# Nanobody against the YchJ-like NTF2-like domain: interface notes

The target is the YchJ-like middle NTF2-like domain-containing protein from *Fusobacterium*; the sequence used here may be only one domain of it. NTF2-like folds generally combine a curved beta sheet with helices.

Target sequence: MSNPKTALELMKARYEAYTKGNIEFIKNTHDPKTAKGIDWKEAEEWSKNSKWLGLEIVETIAGTQFDKEGIVEFKARYVDLISGEEVVHHERSYFVKKGRHWYYKGWLPIK

The binder is a nanobody, a single antibody domain that reaches its target mainly through three loops, CDR1 to CDR3. Residues are numbered sequentially along each chain, not by an antibody scheme.

Starting binder sequence: DVQLVESGGGLVQPGGSLRLSCAASESLSRRYVIAWYRQGPGEQRELVAVINFIGNTYYADSVKGRFTISRDNAKNMVYLLMSNLRPEDTAVYYCNRYRGGPWGQGTQVTVSS

Modelled complex:
């Protein structure tokens, strides 16, 4: 994958990585300070045991190539293959730029 | 619907610590997102901390650096470790699904000045 230049590009790339089970990309684009508590086995199970149906971008705030921070609010739809239920993962994600690379840092409440 | 039961509240001096527990009636591997909320006397319930099923967390600014949310899926437990408590942390604390279901009884935390 090419290096995402904006928070939105990184968010879309991370969505694509989840659809393909590419957890290595997810780990490598997660801010190390917030990655300590992540259950990467559970993240892989989520990726693997979901039938991904699509991504809707709700809002972007900053996160341009000239910014150091950005927010992307999105809805990712999938079928949970274990339960059979259709799920909407609605998240307001916070991203930071360190050097030339964007990282997922965490999430913010939906208002 | 998962049922969540709070415990671990009590009376504590300023600067003290408490750990609250949230016991789930179902496996947390069902990808629940769990939050702690609190409600002080005469106040609206406010979000304190959230943890999703893979361990991503959020903290309200008023508690950041003092409180730690964690989960133990094997035990179907979510915890809130509260450190350096202040009188303004006095409230009934509730755990619930983030933006979800009915409220439990909560657990009272009282920080005496």
């Amino acid at each position: 994958m090419s290096n995402p230049k904006t928070a939105l590009e990184l968010m879309k790339a991370r969505y694509e990585a989840y659809t393909k089970g590419n957890i290595e990309f997810i780990k490598n684009t997660h801010d190390p300070k917030t990655a300590k508590g992540i259950d990467w086995k559970e993240a892989e199970e989520w990726s693997k045991n979901s039938k991904w149906l699509g991504l809707e971008i709700v809002e972007t705030i900053a996160g341009t190539q000239f910014d150091k921070e950005g927010i992307v609010e999105f809805k990712a739809r999938y079928v949970d293959l274990i339960s059979g239920e259709e799920v909407v993962h609605h998240e307001r994600s916070y991203f930071v730029k360190k050097g030339r690379h964007w990282y997922y840092k965490g999430w913010l409440p939906i208002k | 619907d998962v049922q969540l039961v709070e415990s671990g509240g009590g009376l504590v001096q300023p600067g003290g610590s408490l750990r609250l527990s949230c016991a789930a009636s179902e496996s947390l591997s069902r990808r629940y997102v769990i939050a702690w909320y609190r409600q002080g006397p005469g106040e609206q319930r406010e979000l304190v901390a959230v943890i999703n099923f893979i361990g991503n967390t959020y903290y309200a600014d008023s508690v950041k650096g003092r409180f730690t949310i964690s989960r133990d899926n094997a035990k179907n437990m979510v915890y809130l470790l509260m450190s350096n408590l202040r009188p303004e942390d006095t409230a009934v604390y509730y755990c619930n699904r983030y933006r979800g279901g009915p409220w439990g009884q909560g657990t009272q935390v009282t920080v005496s000045s």

Every structure and every binding outcome on this page comes from computer prediction; none has been measured in the laboratory.

## The site and the starting contacts

The site combines acidic and greasy surface. Target helices supply Glu42, Ala43, Glu45 and Trp46. Strands supply Asp80, Glu85, Val87, His89, Glu91, Tyr104 and Trp107. Loops add Ile38, Asp39, Leu108, Pro109 and Ile110.

In the starting model, binder CDR1 places Arg30 and Arg31 in salt bridges with target Glu85 and Asp80, while Val33 lies against Trp107. In CDR2, Val50 and Tyr58 also cover Trp107, Phe53 meets Trp46, and Asn56 sits by Ile38 and Tyr104. The Ile54 backbone bonds to that of Asp39. In CDR3, Tyr98 and Arg99 reach the loop at Ile110, and framework Leu47 touches Pro109.

Each step below changes the current lead, meaning the best-predicted design so far.

## The loop tips: CDR1, CDR2 and CDR3

Step 1 makes R31K/R99N. In the starting binder, Arg31 lies against target Trp46 and bridges to Asp80, while Arg99 rests on Ile110 and hydrogen-bonds to its backbone. The binding call for R31K/R99N against the target is a loss, so the start remains the lead. Lys31 now only grazes Glu85, and Asn99 has no lasting contact. Lost charge pairing and lost reach are both plausible reasons, but the pair can't be separated here.

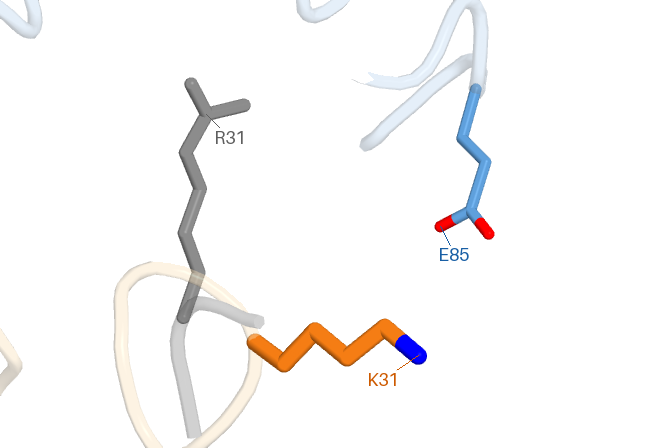
R31K in CDR1, with the old side chain in gray, the new one in orange and target Glu85 in blue. Only one of the repeated predictions is pictured each time, with dashes for its possible hydrogen bonds; the discussion ignores those that don't recur across predictions.

Step 2 makes F53P/N56D in CDR2. Phe53 covers target Trp46; Asn56 sits against Ile38 and Tyr104 and hydrogen-bonds to Tyr104. The F53P/N56D variant should bind the target less tightly than the current lead, which stays in place. Pro53 only brushes Glu42, while Asp56 keeps Ile38 and gains a hydrogen bond to His30. Elsewhere, Ile54 reaches Trp46 and Arg99 bonds to His90, but Leu47 leaves Pro109 and Tyr58 leaves Leu108. Losing the aromatic ring over Trp46 may contribute, though the two changes came together.

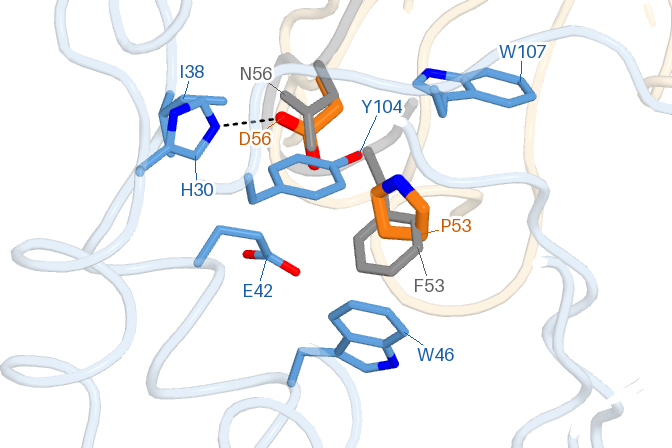
F53P/N56D in CDR2, with target His30, Ile38, Glu42, Trp46, Tyr104 and Trp107.

Step 3 makes Y98V in CDR3. Tyr98 lies against target Trp107, and its side chain hydrogen-bonds to the backbone of Ile110. From what the model says, Y98V likely diminishes binding, and the lead is unchanged. Val98 has little more than a glancing contact with Trp107, and neighboring Arg99 comes away from Ile110. Valine has neither an aromatic ring nor a hydroxyl, which probably accounts for the lost contacts.

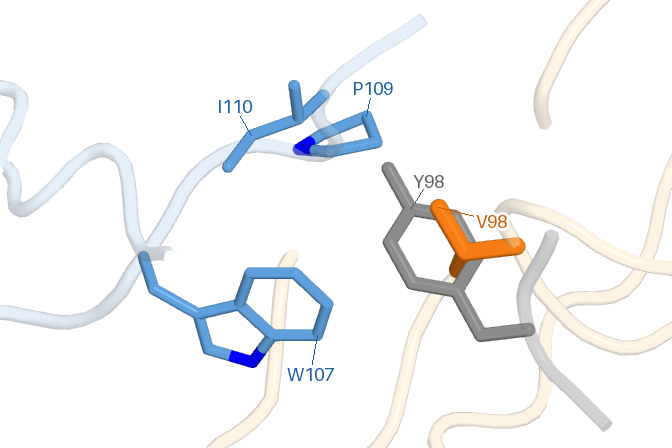
Y98V in CDR3, with target Trp107, Pro109 and Ile110.

Step 4 makes S29A in CDR1. Ser29 has no lasting contact with the target. What S29A produces, where the target is concerned, is weaker predicted binding, so the serine stays. Ala29 makes no lasting contact either, and nothing changes elsewhere in the interface. The contacts therefore don't explain this result.

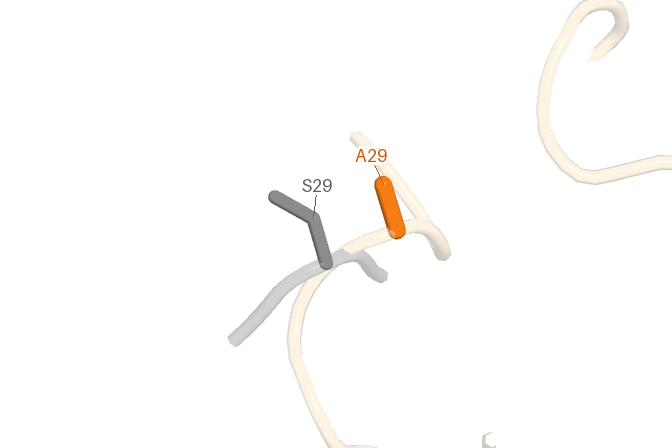
S29A in CDR1, where no target residue is close enough to be drawn.

## CDR2 along the Trp107 surface

Step 5 makes Y58K. Tyr58 spreads over target Trp107, Leu108 and Pro109. Bearing the Y58K substitution, the binder is predicted to bind the target far less strongly, and the lead is kept. The model can't place this variant with confidence, so no contacts can be read for Lys58. A plausible reason is that a charged, flexible chain poorly replaces an aromatic one on a largely greasy patch.

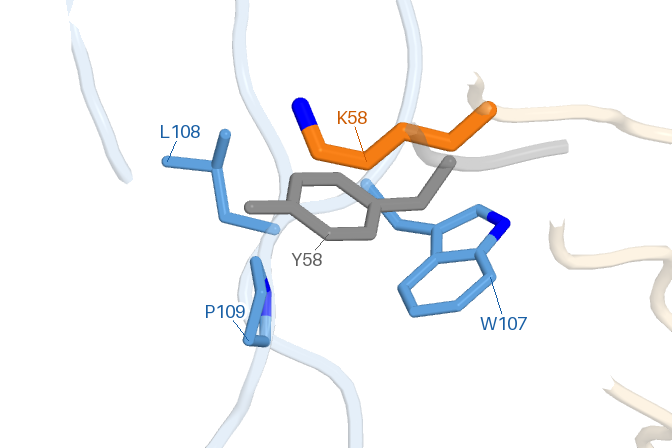
Y58K in CDR2, with target Trp107, Leu108 and Pro109.

Step 6 makes N56D on its own. Asn56 still touches target Ile38 and Tyr104, with a hydrogen bond to the latter. The predicted binding call for N56D against the target is a loss, and Asn56 is retained. Asp56 keeps all of those contacts and adds Trp107, while Tyr98 gains Pro109. The contact list alone would not suggest a loss; the cost of placing a full charge beside Ile38 and Tyr104 is one possible reason.

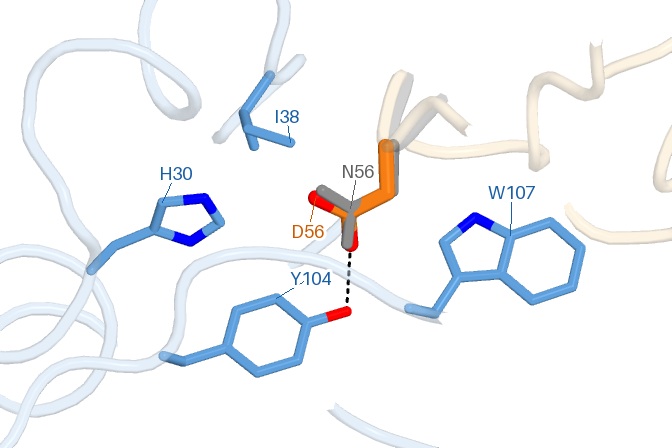
N56D in CDR2, with target His30, Ile38, Tyr104 and Trp107.

Step 7 makes N52D/T57I. Both Asn52 and Thr57 make only marginal contact with target Trp107. The N52D/T57I variant should bind the target more tightly than the current lead, so both changes are carried forward. Asp52 now lies against Trp107 and hydrogen-bonds to it, despite sitting near the like charge of Glu91. Ile57 still contributes little. Tyr98 gains Ile110, while Val50 leaves Trp107 and Asn56 loses its bond to Tyr104. The new hydrogen bond may outweigh the charge clash, but the changes were not tested apart.

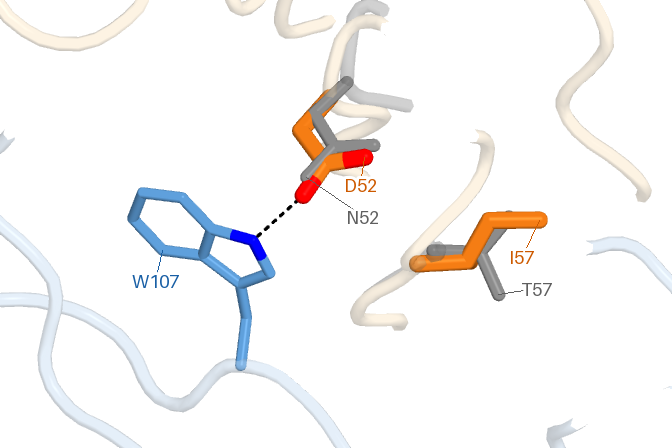
N52D/T57I in CDR2, with target Trp107.

## The CDR3 arginine and the CDR2 tip

Step 8 makes R99N. In the current lead, Arg99 rests on target Ile110. From what the model says, R99N likely diminishes binding, and Arg99 stays. Asn99 finds no lasting contact, although Asn56 now meets Trp107. Asparagine is shorter than arginine and may simply fall short of the Ile110 loop.

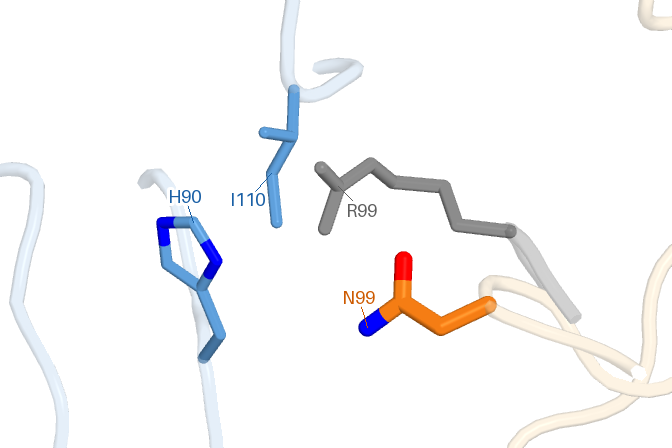
R99N in CDR3, with target His90 and Ile110.

Step 9 makes F53L. Phe53 covers target Trp46. What F53L produces, where the target is concerned, is tighter predicted binding, and Leu53 joins the lead. Leu53 keeps the Trp46 contact. Around it, Arg31 shifts from Trp46 to Asp80, and Ile54 gains Ile38. Leucine is still greasy enough to cover Trp46, and its smaller size may let the neighbors settle, though that part is less certain.

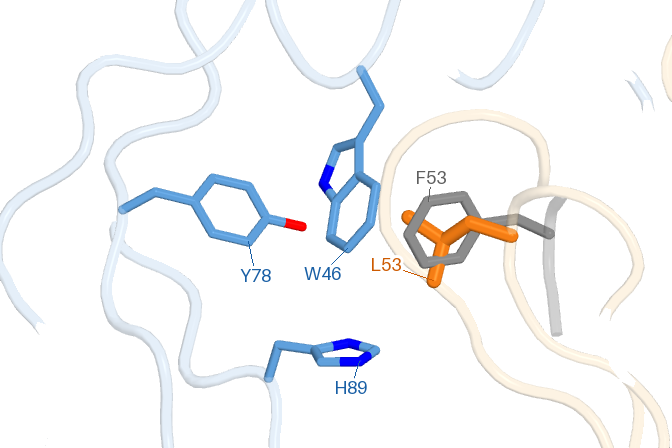
F53L in CDR2, with target Trp46, Tyr78 and His89.

## CDR1 at the acidic strands, CDR2 at Ile38

Step 10 makes R31V/R99D. Arg31 now lies along target Asp80 and Val87 and bridges to both Asp80 and Glu85; Arg99 rests on Ile110. Bearing the R31V/R99D substitutions, the binder is predicted to bind the target far less strongly, and neither is kept. Val31 and Asp99 both lack lasting contacts, and Leu53's new contact with Glu42 does not make up for it. Valine can't pair with the acids, a likely part of the loss, but the shares of the two changes are unknown.

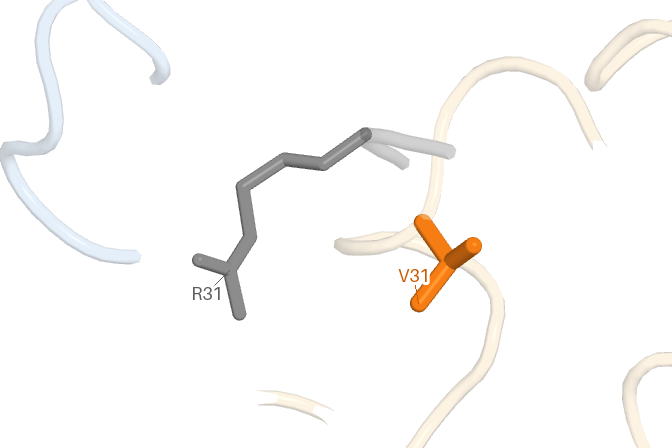
R31V in CDR1, where no target residue is close enough to be drawn.

Step 11 makes N56D on the current lead. Asn56 touches target Ile38 and Tyr104. The predicted binding call for N56D against the target is a large loss, and Asn56 remains. Asp56 keeps both neighbors and adds contact and a hydrogen bond with His30. As in step 6, the extra contacts don't pay off, which again fits a cost for placing charge here.

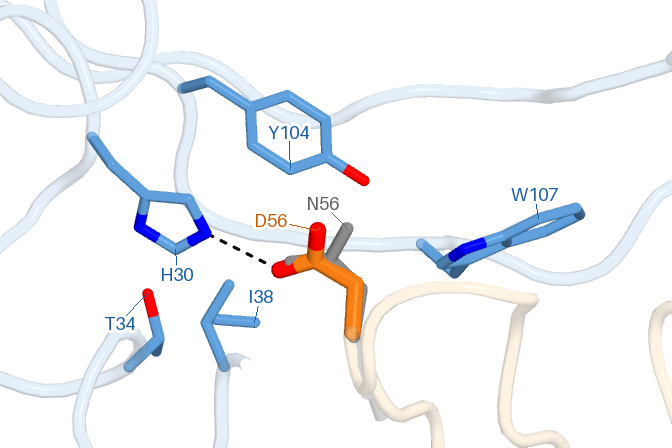
N56D in CDR2 of the later lead, with target His30, Thr34, Ile38, Tyr104 and Trp107.

Step 12 makes R31K alone. Arg31 lies along target Asp80 and Val87, with salt bridges to Asp80 and Glu85. The R31K variant should bind the target more tightly than the current lead, so Lys31 is carried forward. It keeps the contacts with Asp80 and Val87 and the bridge to Glu85, but gives up the bridge to Asp80. Its retained positive charge explains why the site tolerates lysine, but the contacts don't show why it is predicted to do better.

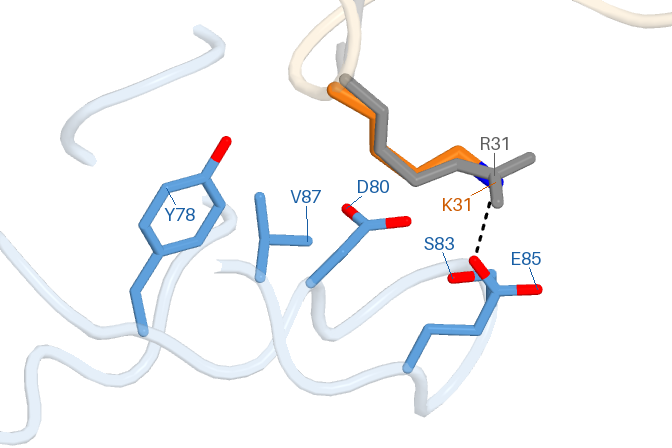
R31K in CDR1, with target Tyr78, Asp80, Ser83, Glu85 and Val87.

## CDR2 between Glu91 and Pro109

Step 13 makes D52E. Asp52 lies against target Trp107 and hydrogen-bonds to it, with Glu91 close by. From what the model says, D52E likely diminishes binding, and Asp52 stays. Glu52 still touches Trp107 but loses the hydrogen bond. Val50 gains Trp107 and Leu53 gains His89, while Arg30 leaves Glu45 and Val33 leaves Trp107. The same charge on a longer chain seems to fit less well.

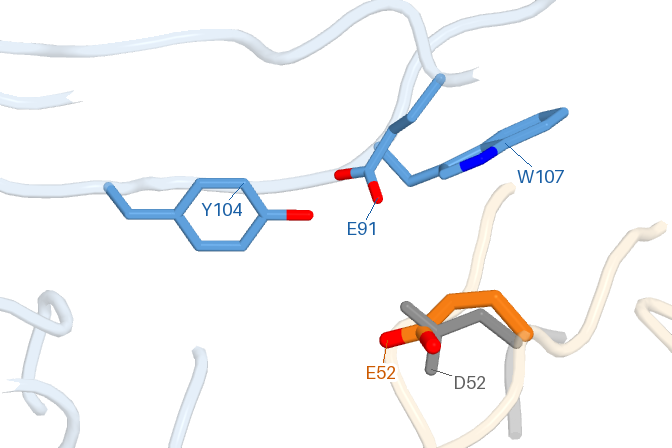
D52E in CDR2, with target Glu91, Tyr104 and Trp107.

Step 14 makes N56R. Asn56 sits against target Ile38 and Tyr104. What N56R produces, where the target is concerned, is far weaker predicted binding, and the lead holds. Arg56 keeps both neighbors, bonds to Tyr104 and bridges to Glu91, but it also comes close to the target's own Arg14. That like charge, and the cost of placing a large charged chain here, may outweigh the gains.

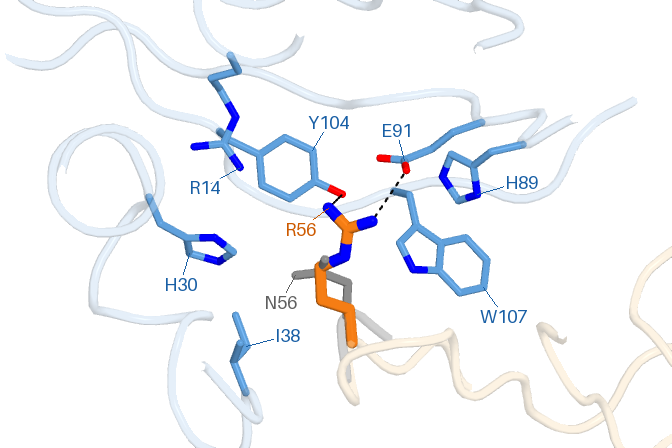
N56R in CDR2, with target Arg14, His30, Ile38, His89, Glu91, Tyr104 and Trp107.

Step 15 makes Y58A. Tyr58 covers target Trp107 and Pro109. Bearing the Y58A substitution, the binder is predicted to bind the target less strongly, and Tyr58 is kept. Ala58 still touches both residues, and Asn56 gains Trp107. Alanine has far less surface to offer and no aromatic ring, which likely explains the drop.

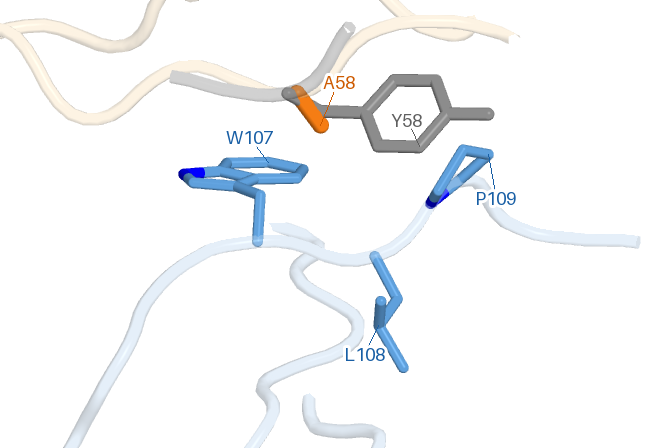
Y58A in CDR2, with target Trp107, Leu108 and Pro109.

## The Ile110 loop and the Trp107 center

Step 16 makes R99H in CDR3. Arg99 rests on target Ile110, and its side chain hydrogen-bonds to the backbone of Lys111. The predicted binding call for R99H against the target is no change, so the lead keeps Arg99. His99 also rests on Ile110 and bonds to that residue's backbone instead. Both side chains offer contact plus a hydrogen bond, which may be why they come out level.

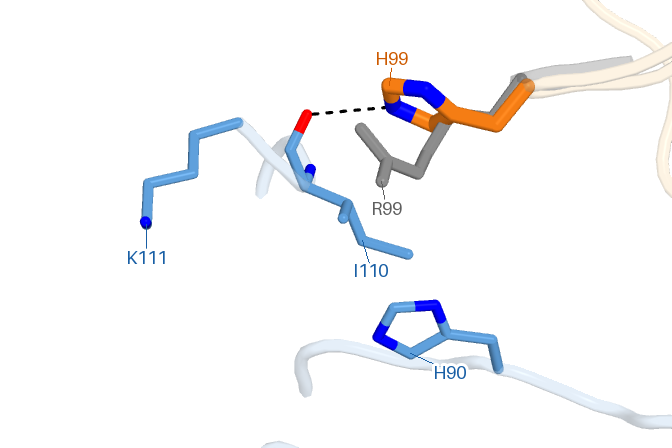
R99H in CDR3, with target His90, Ile110 and Lys111.

Step 17 makes V33I in CDR1. Val33 lies against target Trp107. The V33I variant should bind the target far less tightly than the current lead, and Val33 stays. Ile33 keeps Trp107 and adds His89, but Tyr58 loses its contact with Trp107. The extra bulk may crowd this spot.

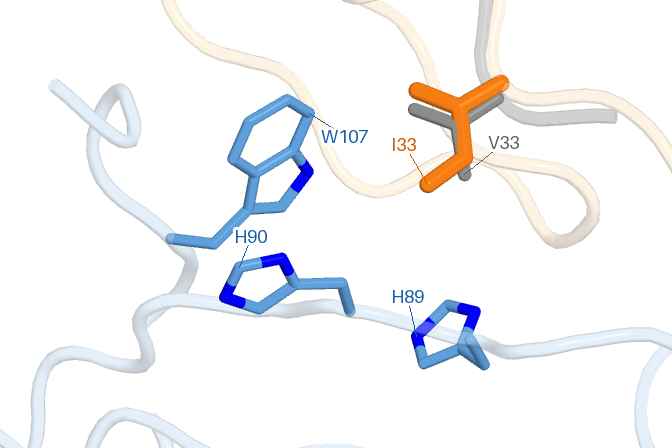
V33I in CDR1, with target His89, His90 and Trp107.

The best design overall is therefore the lead from step 12, carrying R31K/N52D/F53L/T57I. It is predicted to bind far more strongly than the start.

Final binder sequence: DVQLVESGGGLVQPGGSLRLSCAASESLSRKYVIAWYRQGPGEQRELVAVIDLIGNIYYADSVKGRFTISRDNAKNMVYLLMSNLRPEDTAVYYCNRYRGGPWGQGTQVTVSS

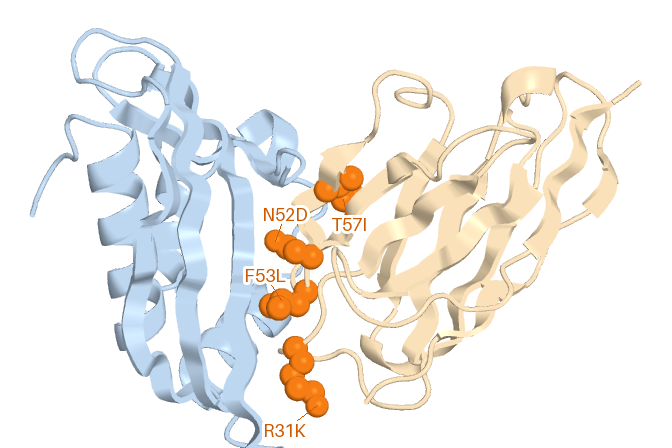
The whole final complex, with the target in pale blue, the binder in pale orange and the side chains that differ from the start as orange spheres.

## What this target wants from a binder

The predictions favor a greasy, partly aromatic center around target Trp107. Tyr58 and Tyr98 should stay aromatic, since every replacement tried is predicted to weaken binding. Val33 is best left small: even one extra carbon is predicted to cost a lot.

At position 52, aspartate beside Trp107 looks better than glutamate. Its advantage over asparagine is less certain, because it arrived together with T57I. Position 53 wants a greasy side chain over Trp46, with leucine favored over phenylalanine; proline did poorly, though only alongside N56D. Position 56 wants neutral asparagine, since both aspartate and arginine are predicted to hurt even while making more contacts.

Position 31 wants a positive charge facing Asp80 and Glu85, with lysine favored in the later lead. Position 99 wants a side chain that can reach the Ile110 loop and hydrogen-bond there; arginine and histidine look equal, and asparagine falls short. Ser29 is best left alone, for reasons the contacts don't reveal.

The main things to avoid are charge at positions 56 and 58, added bulk at 33, and trimming the tyrosines.